# Redesigning a minibinder against a LytTR family regulator

The surface covered by this 88-residue minibinder belongs to a LytTR family transcriptional regulator from Aquimarina. It combines an exposed strand edge, nearby loops and a short helix, with hydrophobic side chains lying between them.

Target sequence, possibly a single domain: MVKTGNQLKTITIEDIAYFYSEDKMTFIKLKNAERLPIEYSLKNVEHLINPKEFYRVNRKYIIHTSSISKMYYSSKSKIILHLTPATKEVQVTVAIEKIGTFKKWLGGDI

Starting binder: MSVEEEFNELLERVRRDPELRRRFRRIARRVQERAVERALARGAYLGAIVEFPSEDGVYPFGLIPGDGDPEELLEEILEEIEREMEAQ

Folding the sequences together gives this model.
């Protein structure tokens, strides 16, 4: 009997920390820190996820609230996030035009 | 035999047969696209992702709506492949 090195695996939405774009590819970052490429753009992903649980904070990141490890205002009144598991970029900035809706999303209003 | 065990046996055959591999990819994509379209039409959100083996190791392949069952997707793929093979 010959065994393959790979078996089917199901990843639930609860296993996902955030989605991000890198090098024109879209990745899923899992809570266990692994990453997986997917063939969907962040725009497409935005239509597939529950907007109460995930939010697109800028062009590169769609995040779950549980993946925010730090949040603070910069000296220029931008909202800066640190995510867990860690991103390649140390800081993730909420797009200026999204700050208001981001605050509402955190509060459960949307 | 479970659906997952049957599917894994199919994948081993796919590794050995290039024509079956092409057929598998075409059918799996079609089945998955239909499932996603139906989920979007009823407002269902993504609930799970199924990984399939590839030459590079890990490759997310199937998107499962939150009200869906990964085994149902796999079963549909198996059925369509069997149907095409019997039609030959």
């Amino acid at each position: 009997m010959v065994k393959t090195g790979n078996q089917l695996k199901t990843i639930t939405i609860e296993d996902i920390a955030y989605f991000y774009s890198e090098d024109k590819m879209t990745f899923i970052k899992l809570k266990n820190a692994e990453r997986l490429p997917i063939e969907y753009s962040l725009k497409n992903v935005e239509h597939l996820i529950n907007p109460k649980e995930f939010y697109r904070v800028n062009r590169k990141y769609i995040i779950h609230t549980s993946s925010i490890s730090k949040m603070y205002y910069s000296s220029k009144s931008k909202i800066i996030l640190h995510l867990t598991p860690a991103t390649k970029e140390v800081q993730v900035t909420v797009a200026i035009e999204k700050i208001g809706t981001f605050k509402k999303w955190l509060g459960g209003d949307i | 035999m479970s659906v997952e065990e049957e599917f894994n046996e199919l994948l081993e055959r796919v590794r050995r047969d290039p024509e079956l591999r092409r057929r598998f990819r075409r059918i799996a994509r079609r089945v998955q696209e239909r499932a996603v379209e139906r989920a979007l039409a009823r407002g269902a959100y993504l609930g799970a992702i199924v990984e399939f083996p590839s030459e590079d190791g890990v490759y997310p392949f199937g998107l499962i709506p939150g009200d869906g069952d990964p085994e149902e997707l796999l079963e549909e793929i198996l059925e369509e492949i069997e149907r095409e093979m019997e039609a030959q």

All structures and binding changes here came from a model's predictions of each interface, and none was measured.

At the start, binder G47, I49 and E51 paired backbone to backbone with target I13, I11 and K9. The binder's first helix covered target L8, its Y45–L46 loop lay against target L48–P51, and its second strand crossed target L36–Y40. Each candidate added swaps to the best design so far.

## N8F and L11K

N8F with L11K seemed not to matter for predicted binding, and neither was kept. Binder F8 reached target N6, while K11 gave up the leucine's packing on target L8. Binder F7 also left that leucine, but E4 moved onto it, perhaps compensating.

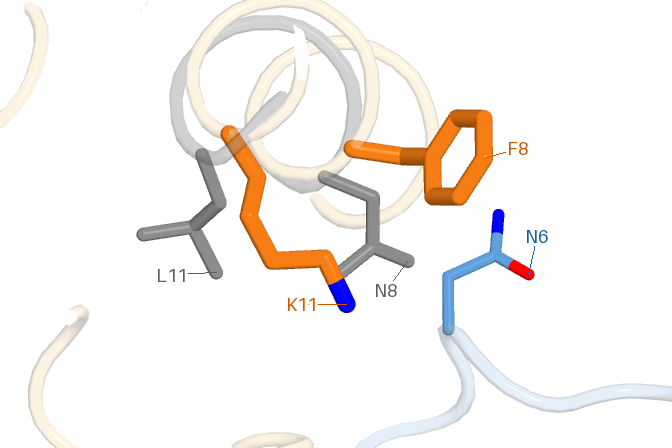
N8F and L11K near target N6, with old side chains gray, new ones orange and target residues blue. The close-ups each come from a single predicted structure, whose polar contacts are dashed; the text follows the consensus of the predictions, so the two can differ.

## E4T, A48D and P60Q

Scoring E4T, A48D and P60Q suggested poorer predicted binding, and they were dropped. The model could not place this candidate reliably. Binder A48 had sat close to target T10–I13, where a charge might be awkward, and P60 had rested on target L36–I38, but no single swap could be blamed.

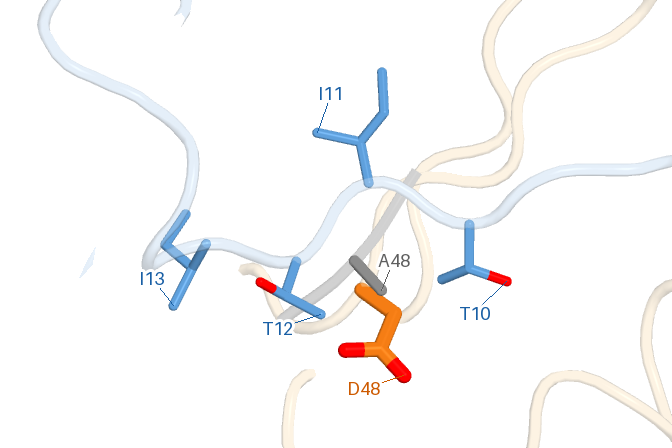
A48D beside target T10, I11, T12 and I13.

## P60T and I81V

With P60T and I81V in place, the binder was predicted to outbind the starting design, and both were carried forward. Binder T60 retained only target I38 among the proline's partners, and position 81 stayed clear of the target. These contacts did not explain the gain.

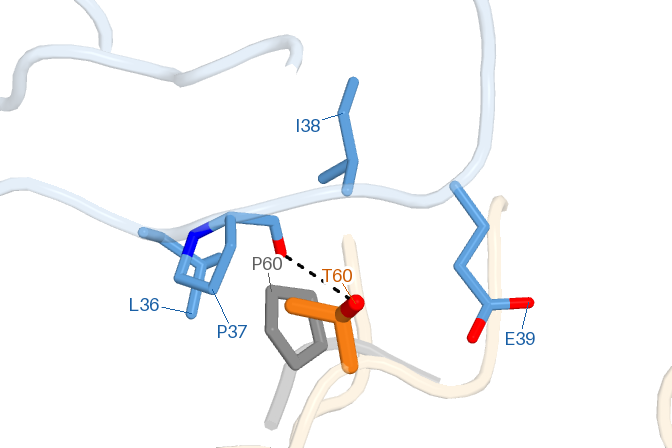
P60T beside target L36, P37, I38 and E39.

## Y45K, V58N and Y59P

Y45K, V58N and Y59P seemed to hurt predicted binding badly and were discarded. Binder Y45 had lain across target I49, N50 and P51, while V58 and Y59 made little contact by then. With no dependable pose for the candidate, the cause remained open.

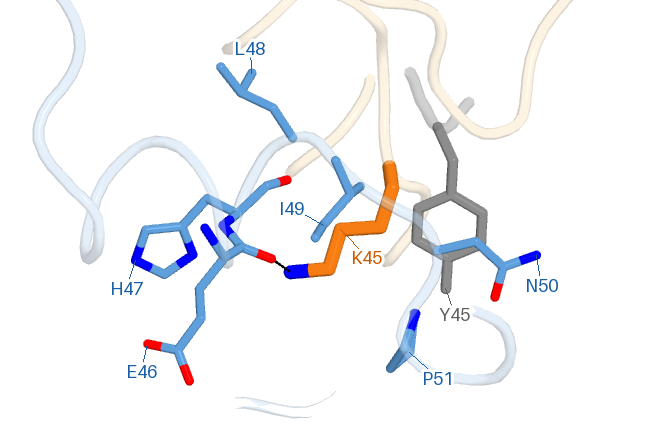
Y45K near the target stretch from E46 to P51.

## G47S and T60M

Modelling G47S with T60M pointed to poorer binding, so neither stayed. Binder S47 preserved the backbone hydrogen bond to target I13, but M60 lost the threonine's hold on target I38. Binder E51 also slipped off target I11, so thinner hydrophobic packing may have contributed.

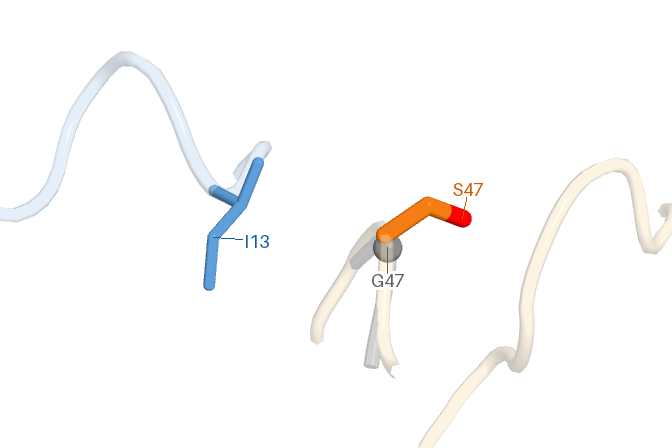
G47S beside target I13.

## R25Y, T60M and P70L

With R25Y, T60M and P70L, the binder was expected to outbind the best design so far, and it took that place. Binder Y25 had no lasting target contact, M60 grazed target E39, and L70 grazed target T10. Binder F52 gained packing on target L8, but it had done so in the previous candidate too, leaving the improvement unexplained. T60M's effect evidently could not be read apart from its companions.

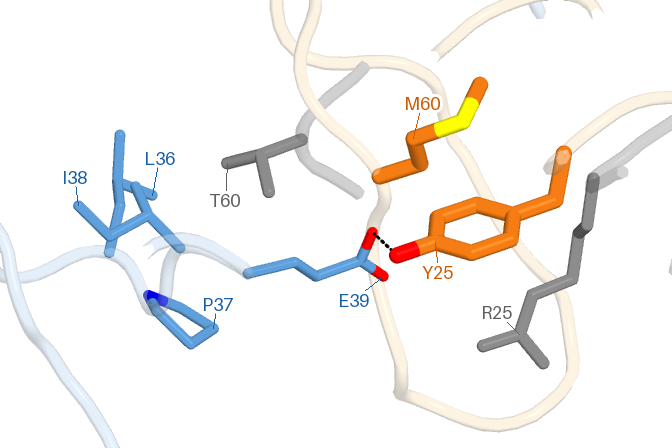
T60M and R25Y with target L36, P37, I38 and E39.

## Y25R and Y59P

Y25R and Y59P seemed to leave predicted binding about the same and were not adopted. Binder P59 settled against target P37, whereas the tyrosine had only brushed target E39. Neither residue at binder position 25 engaged the target steadily.

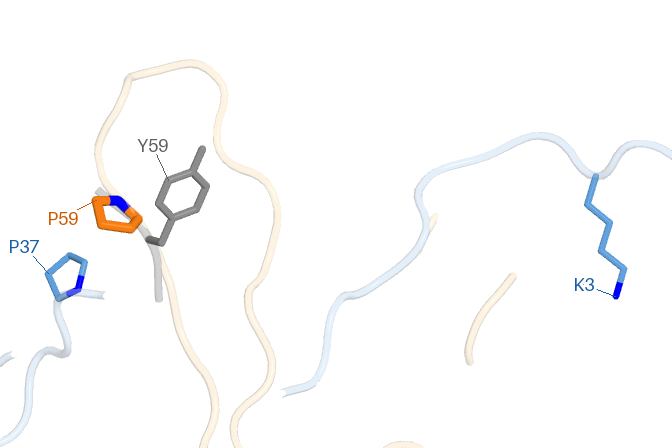
Y59P with target K3 and P37.

## Y45K, Y59P and F61G

Scoring Y45K, Y59P and F61G suggested far better predicted binding, and all three were kept. Binder K45 traded contact with target N50 and P51 for packing on target L48 and a hydrogen bond to the backbone of target H47. Binder P59 only skimmed target L36 and P37.

Binder G61 gave up the phenylalanine's packing on target I38 but formed a backbone hydrogen bond with target P37, plausibly because removing the ring let the chains approach. Elsewhere, binder N8 bonded to target L8's backbone and binder R29 reached target E39, though binder G47 lost its bond to target I13. Y45K and Y59P had fared badly alongside V58N, so that swap or the earlier background may have been responsible.

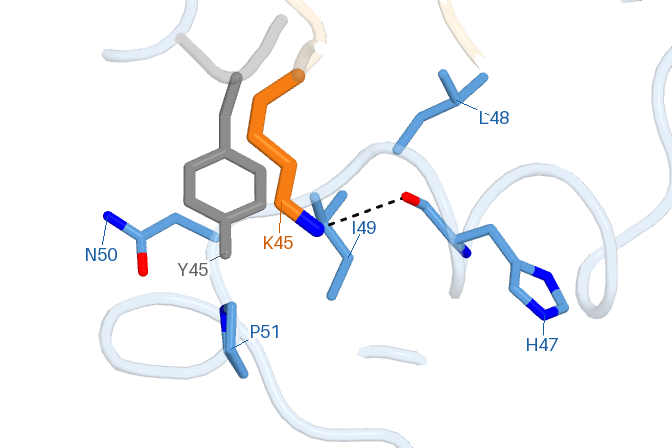
Y45K beside target H47, L48, I49, N50 and P51.

## L11I and E51F

With L11I and E51F, the binder was predicted to fall far short of the best design so far, and both were dropped. Binder F51 kept the backbone bond to target K9 and packed on target I11, I28 and L36, but no longer lay along the lysine's side chain. Binder I11 loosened from target N6, and binder N8 lost its bond to target L8. Extra hydrophobic contact apparently did not offset these losses.

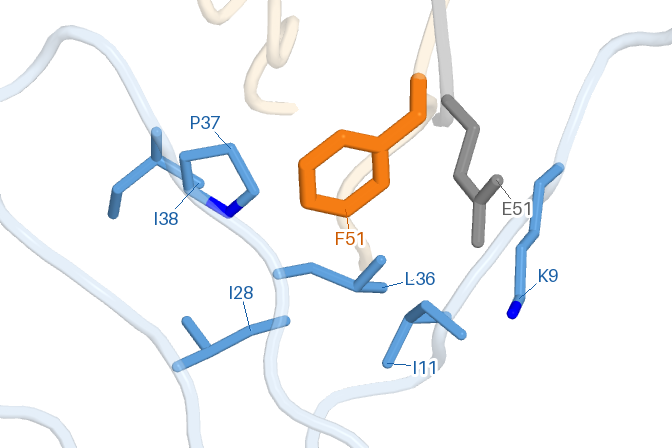
E51F among target K9, I11, I28, L36, P37 and I38.

## N8W and L46F

N8W and L46F seemed to weaken predicted binding greatly and were set aside. Binder F46 kept the leucine's contacts and added target F19 and I49. Binder W8 touched target G5 and Q7 but lacked the asparagine's bond to target L8's backbone, while binder L11 and R15 left target N6. The added bulk may have displaced the first helix.

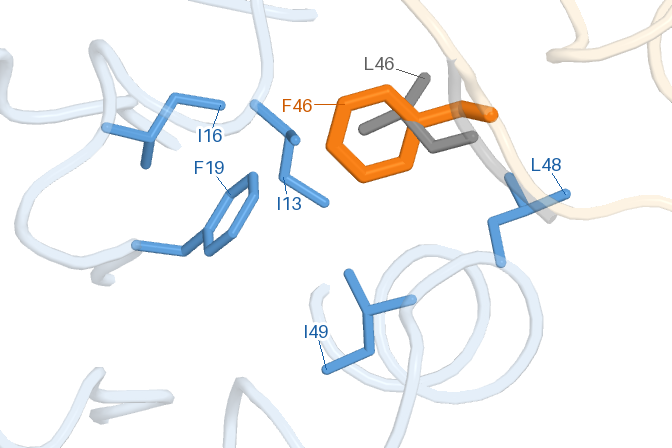
L46F among target I13, I16, F19, L48 and I49.

## E51Y and L63N

Modelling E51Y with L63N indicated much poorer binding, and neither was retained. Binder Y51 bonded to target P37's backbone but stopped packing on target K9. The smaller, polar binder N63 lost the leucine's contact with target I38 and Y40. Either change could have been costly.

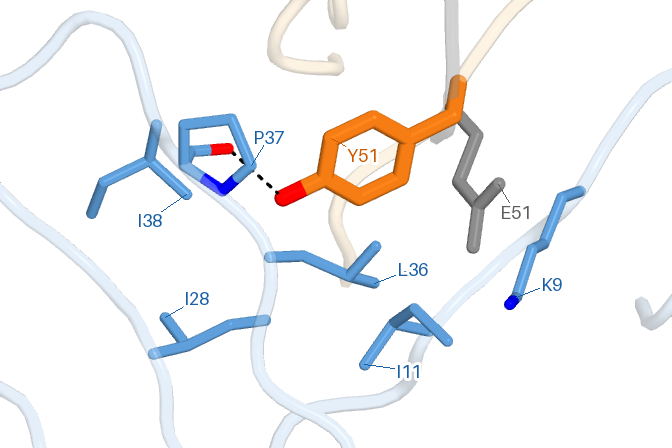
E51Y among target K9, I11, I28, L36, P37 and I38.

## R15S and Q32N

With R15S and Q32N, the binder was predicted to outbind the best design so far, and both were carried forward. Binder S15 largely withdrew from target N6. Binder N32 hydrogen-bonded to target Y40 through both side chain and backbone, and the backbone of binder E33 joined in. The shorter amide may have let the second helix sit closer to the tyrosine, although neither swap was tested alone.

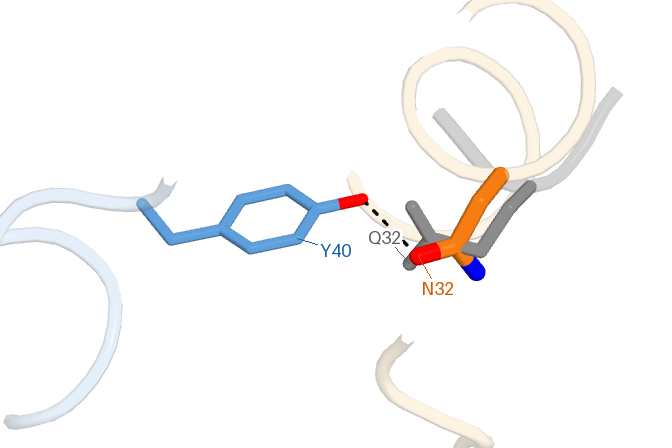
Q32N beside target Y40.

## N32E, E51W and G61M

N32E, E51W and G61M seemed very harmful to predicted binding and were discarded. No trustworthy pose emerged. The swaps altered the binder residues bonding to target Y40, K9 and P37 all at once, and removed the salt bridge that binder E51 now made with target K9.

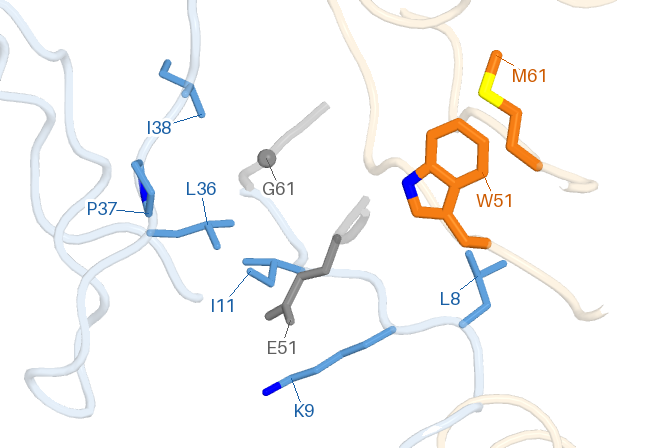
E51W and G61M, laid onto the earlier pose, near target L8, K9, I11, L36, P37 and I38.

## F7I, E33H and P59R

Scoring F7I, E33H and P59R suggested far poorer predicted binding, so none stayed. Binder H33 packed on target Y40 and bonded to target E39's backbone, replacing the backbone bond to the tyrosine. Binder R59 remained peripheral. Binder I7 scarcely reached target L8, and binder E4 and N8 lost it too, suggesting a loosened first helix.

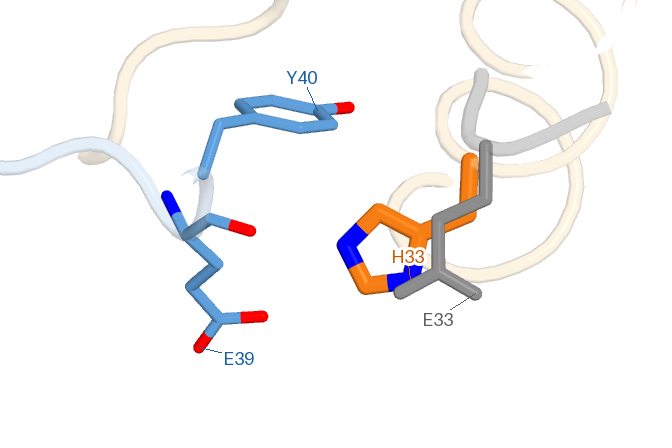
E33H beside target E39 and Y40.

## V50Q and E51S

With V50Q and E51S, the binder was expected to underperform the best design so far, and both were dropped. Binder Q50 and S51 made new hydrogen bonds along target K9 and T10. These apparently did not replace the valine's packing on target L8 and T10, or the glutamate's salt bridge and packing.

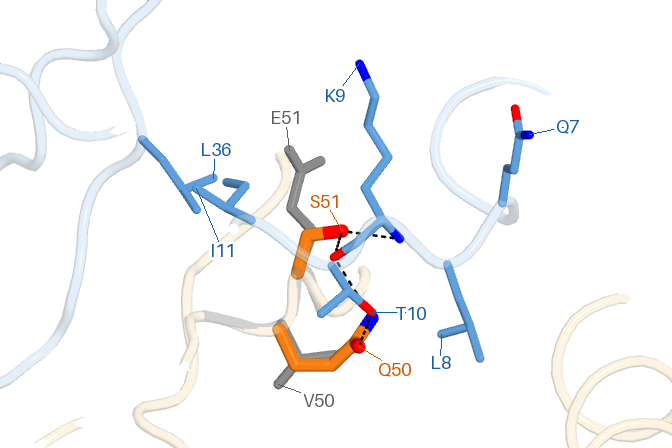
E51S and V50Q beside target Q7–I11 and L36.

## E4Y and E33S

E4Y and E33S seemed to make little difference to predicted binding and were not kept. Binder Y4 covered target L8 as the glutamate had. Binder S33 preserved the bond to target Y40, which came from the backbone and so needed no glutamate side chain.

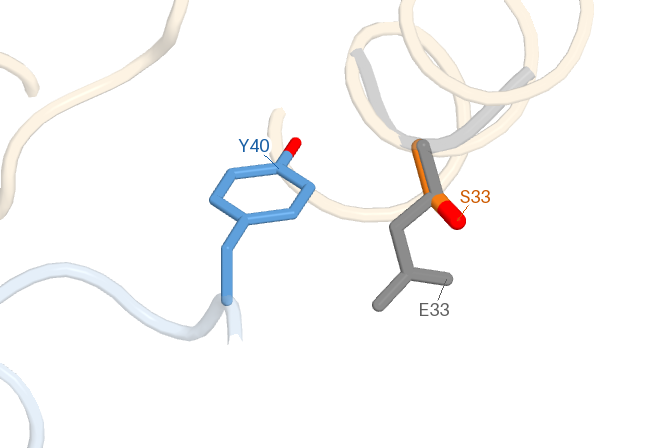
E33S beside target Y40.

## N8E, E51Y and M60I

Modelling N8E, E51Y and M60I pointed to far poorer binding, and they were discarded. Binder Y51 packed broadly on target I11, I28, L36 and P37 but sacrificed the salt bridge. Binder E8 lost the bond to target L8's backbone, perhaps because a carboxylate cannot donate one as an amide can. Binder I60 surrendered the methionine's packing on target P37 and E39.

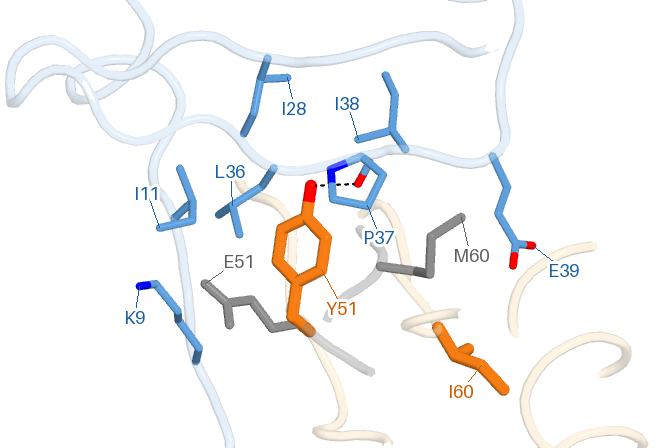
E51Y and M60I among target K9, I11, I28 and L36–E39.

## What this target wants from a binder

The best design overall was the candidate that added R15S and Q32N. It differed from the start by R15S, R25Y, Q32N, Y45K, Y59P, P60M, F61G, P70L and I81V, and was predicted to bind far better, with a confidently modelled interface.

Final binder: MSVEEEFNELLERVSRDPELRRRFYRIARRVNERAVERALARGAKLGAIVEFPSEDGVPMGGLIPGDGDLEELLEEILEEVEREMEAQ

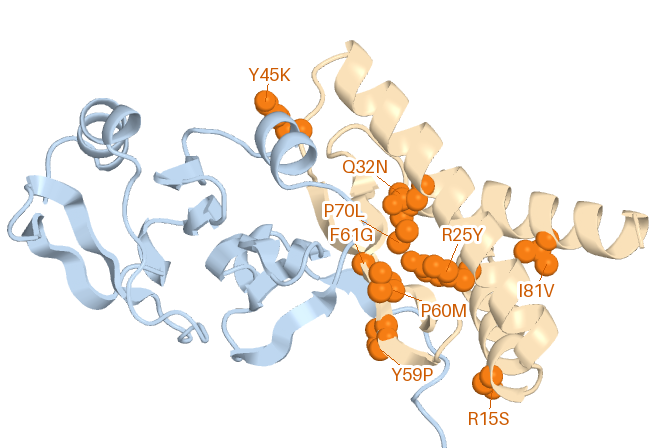
The final complex, with the target pale blue, the binder pale orange and changed side chains as orange spheres.

The predictions favored a binder strand paired with target K9 and I11, with glutamate at binder position 51 to meet the lysine. Every candidate that replaced it, with an aromatic or serine, fared worse, though always alongside other swaps. They also favored hydrophobic cover: binder F7 and V50 on target L8, binder L46 on target I13 and L48, and binder L63 on target I38 and Y40.

The preferred designs placed binder G61 against target P37's backbone, K45 by target H47, N8 by target L8, and N32 by target Y40, with Y25 and R29 meeting target E39. Binder positions 4 and 33 tolerated tyrosine and serine, respectively. The predictions argued against adding bulk or hydrogen bonds at the expense of these contacts, since several candidates gained partners locally while the first helix lost its hold on target N6–L8.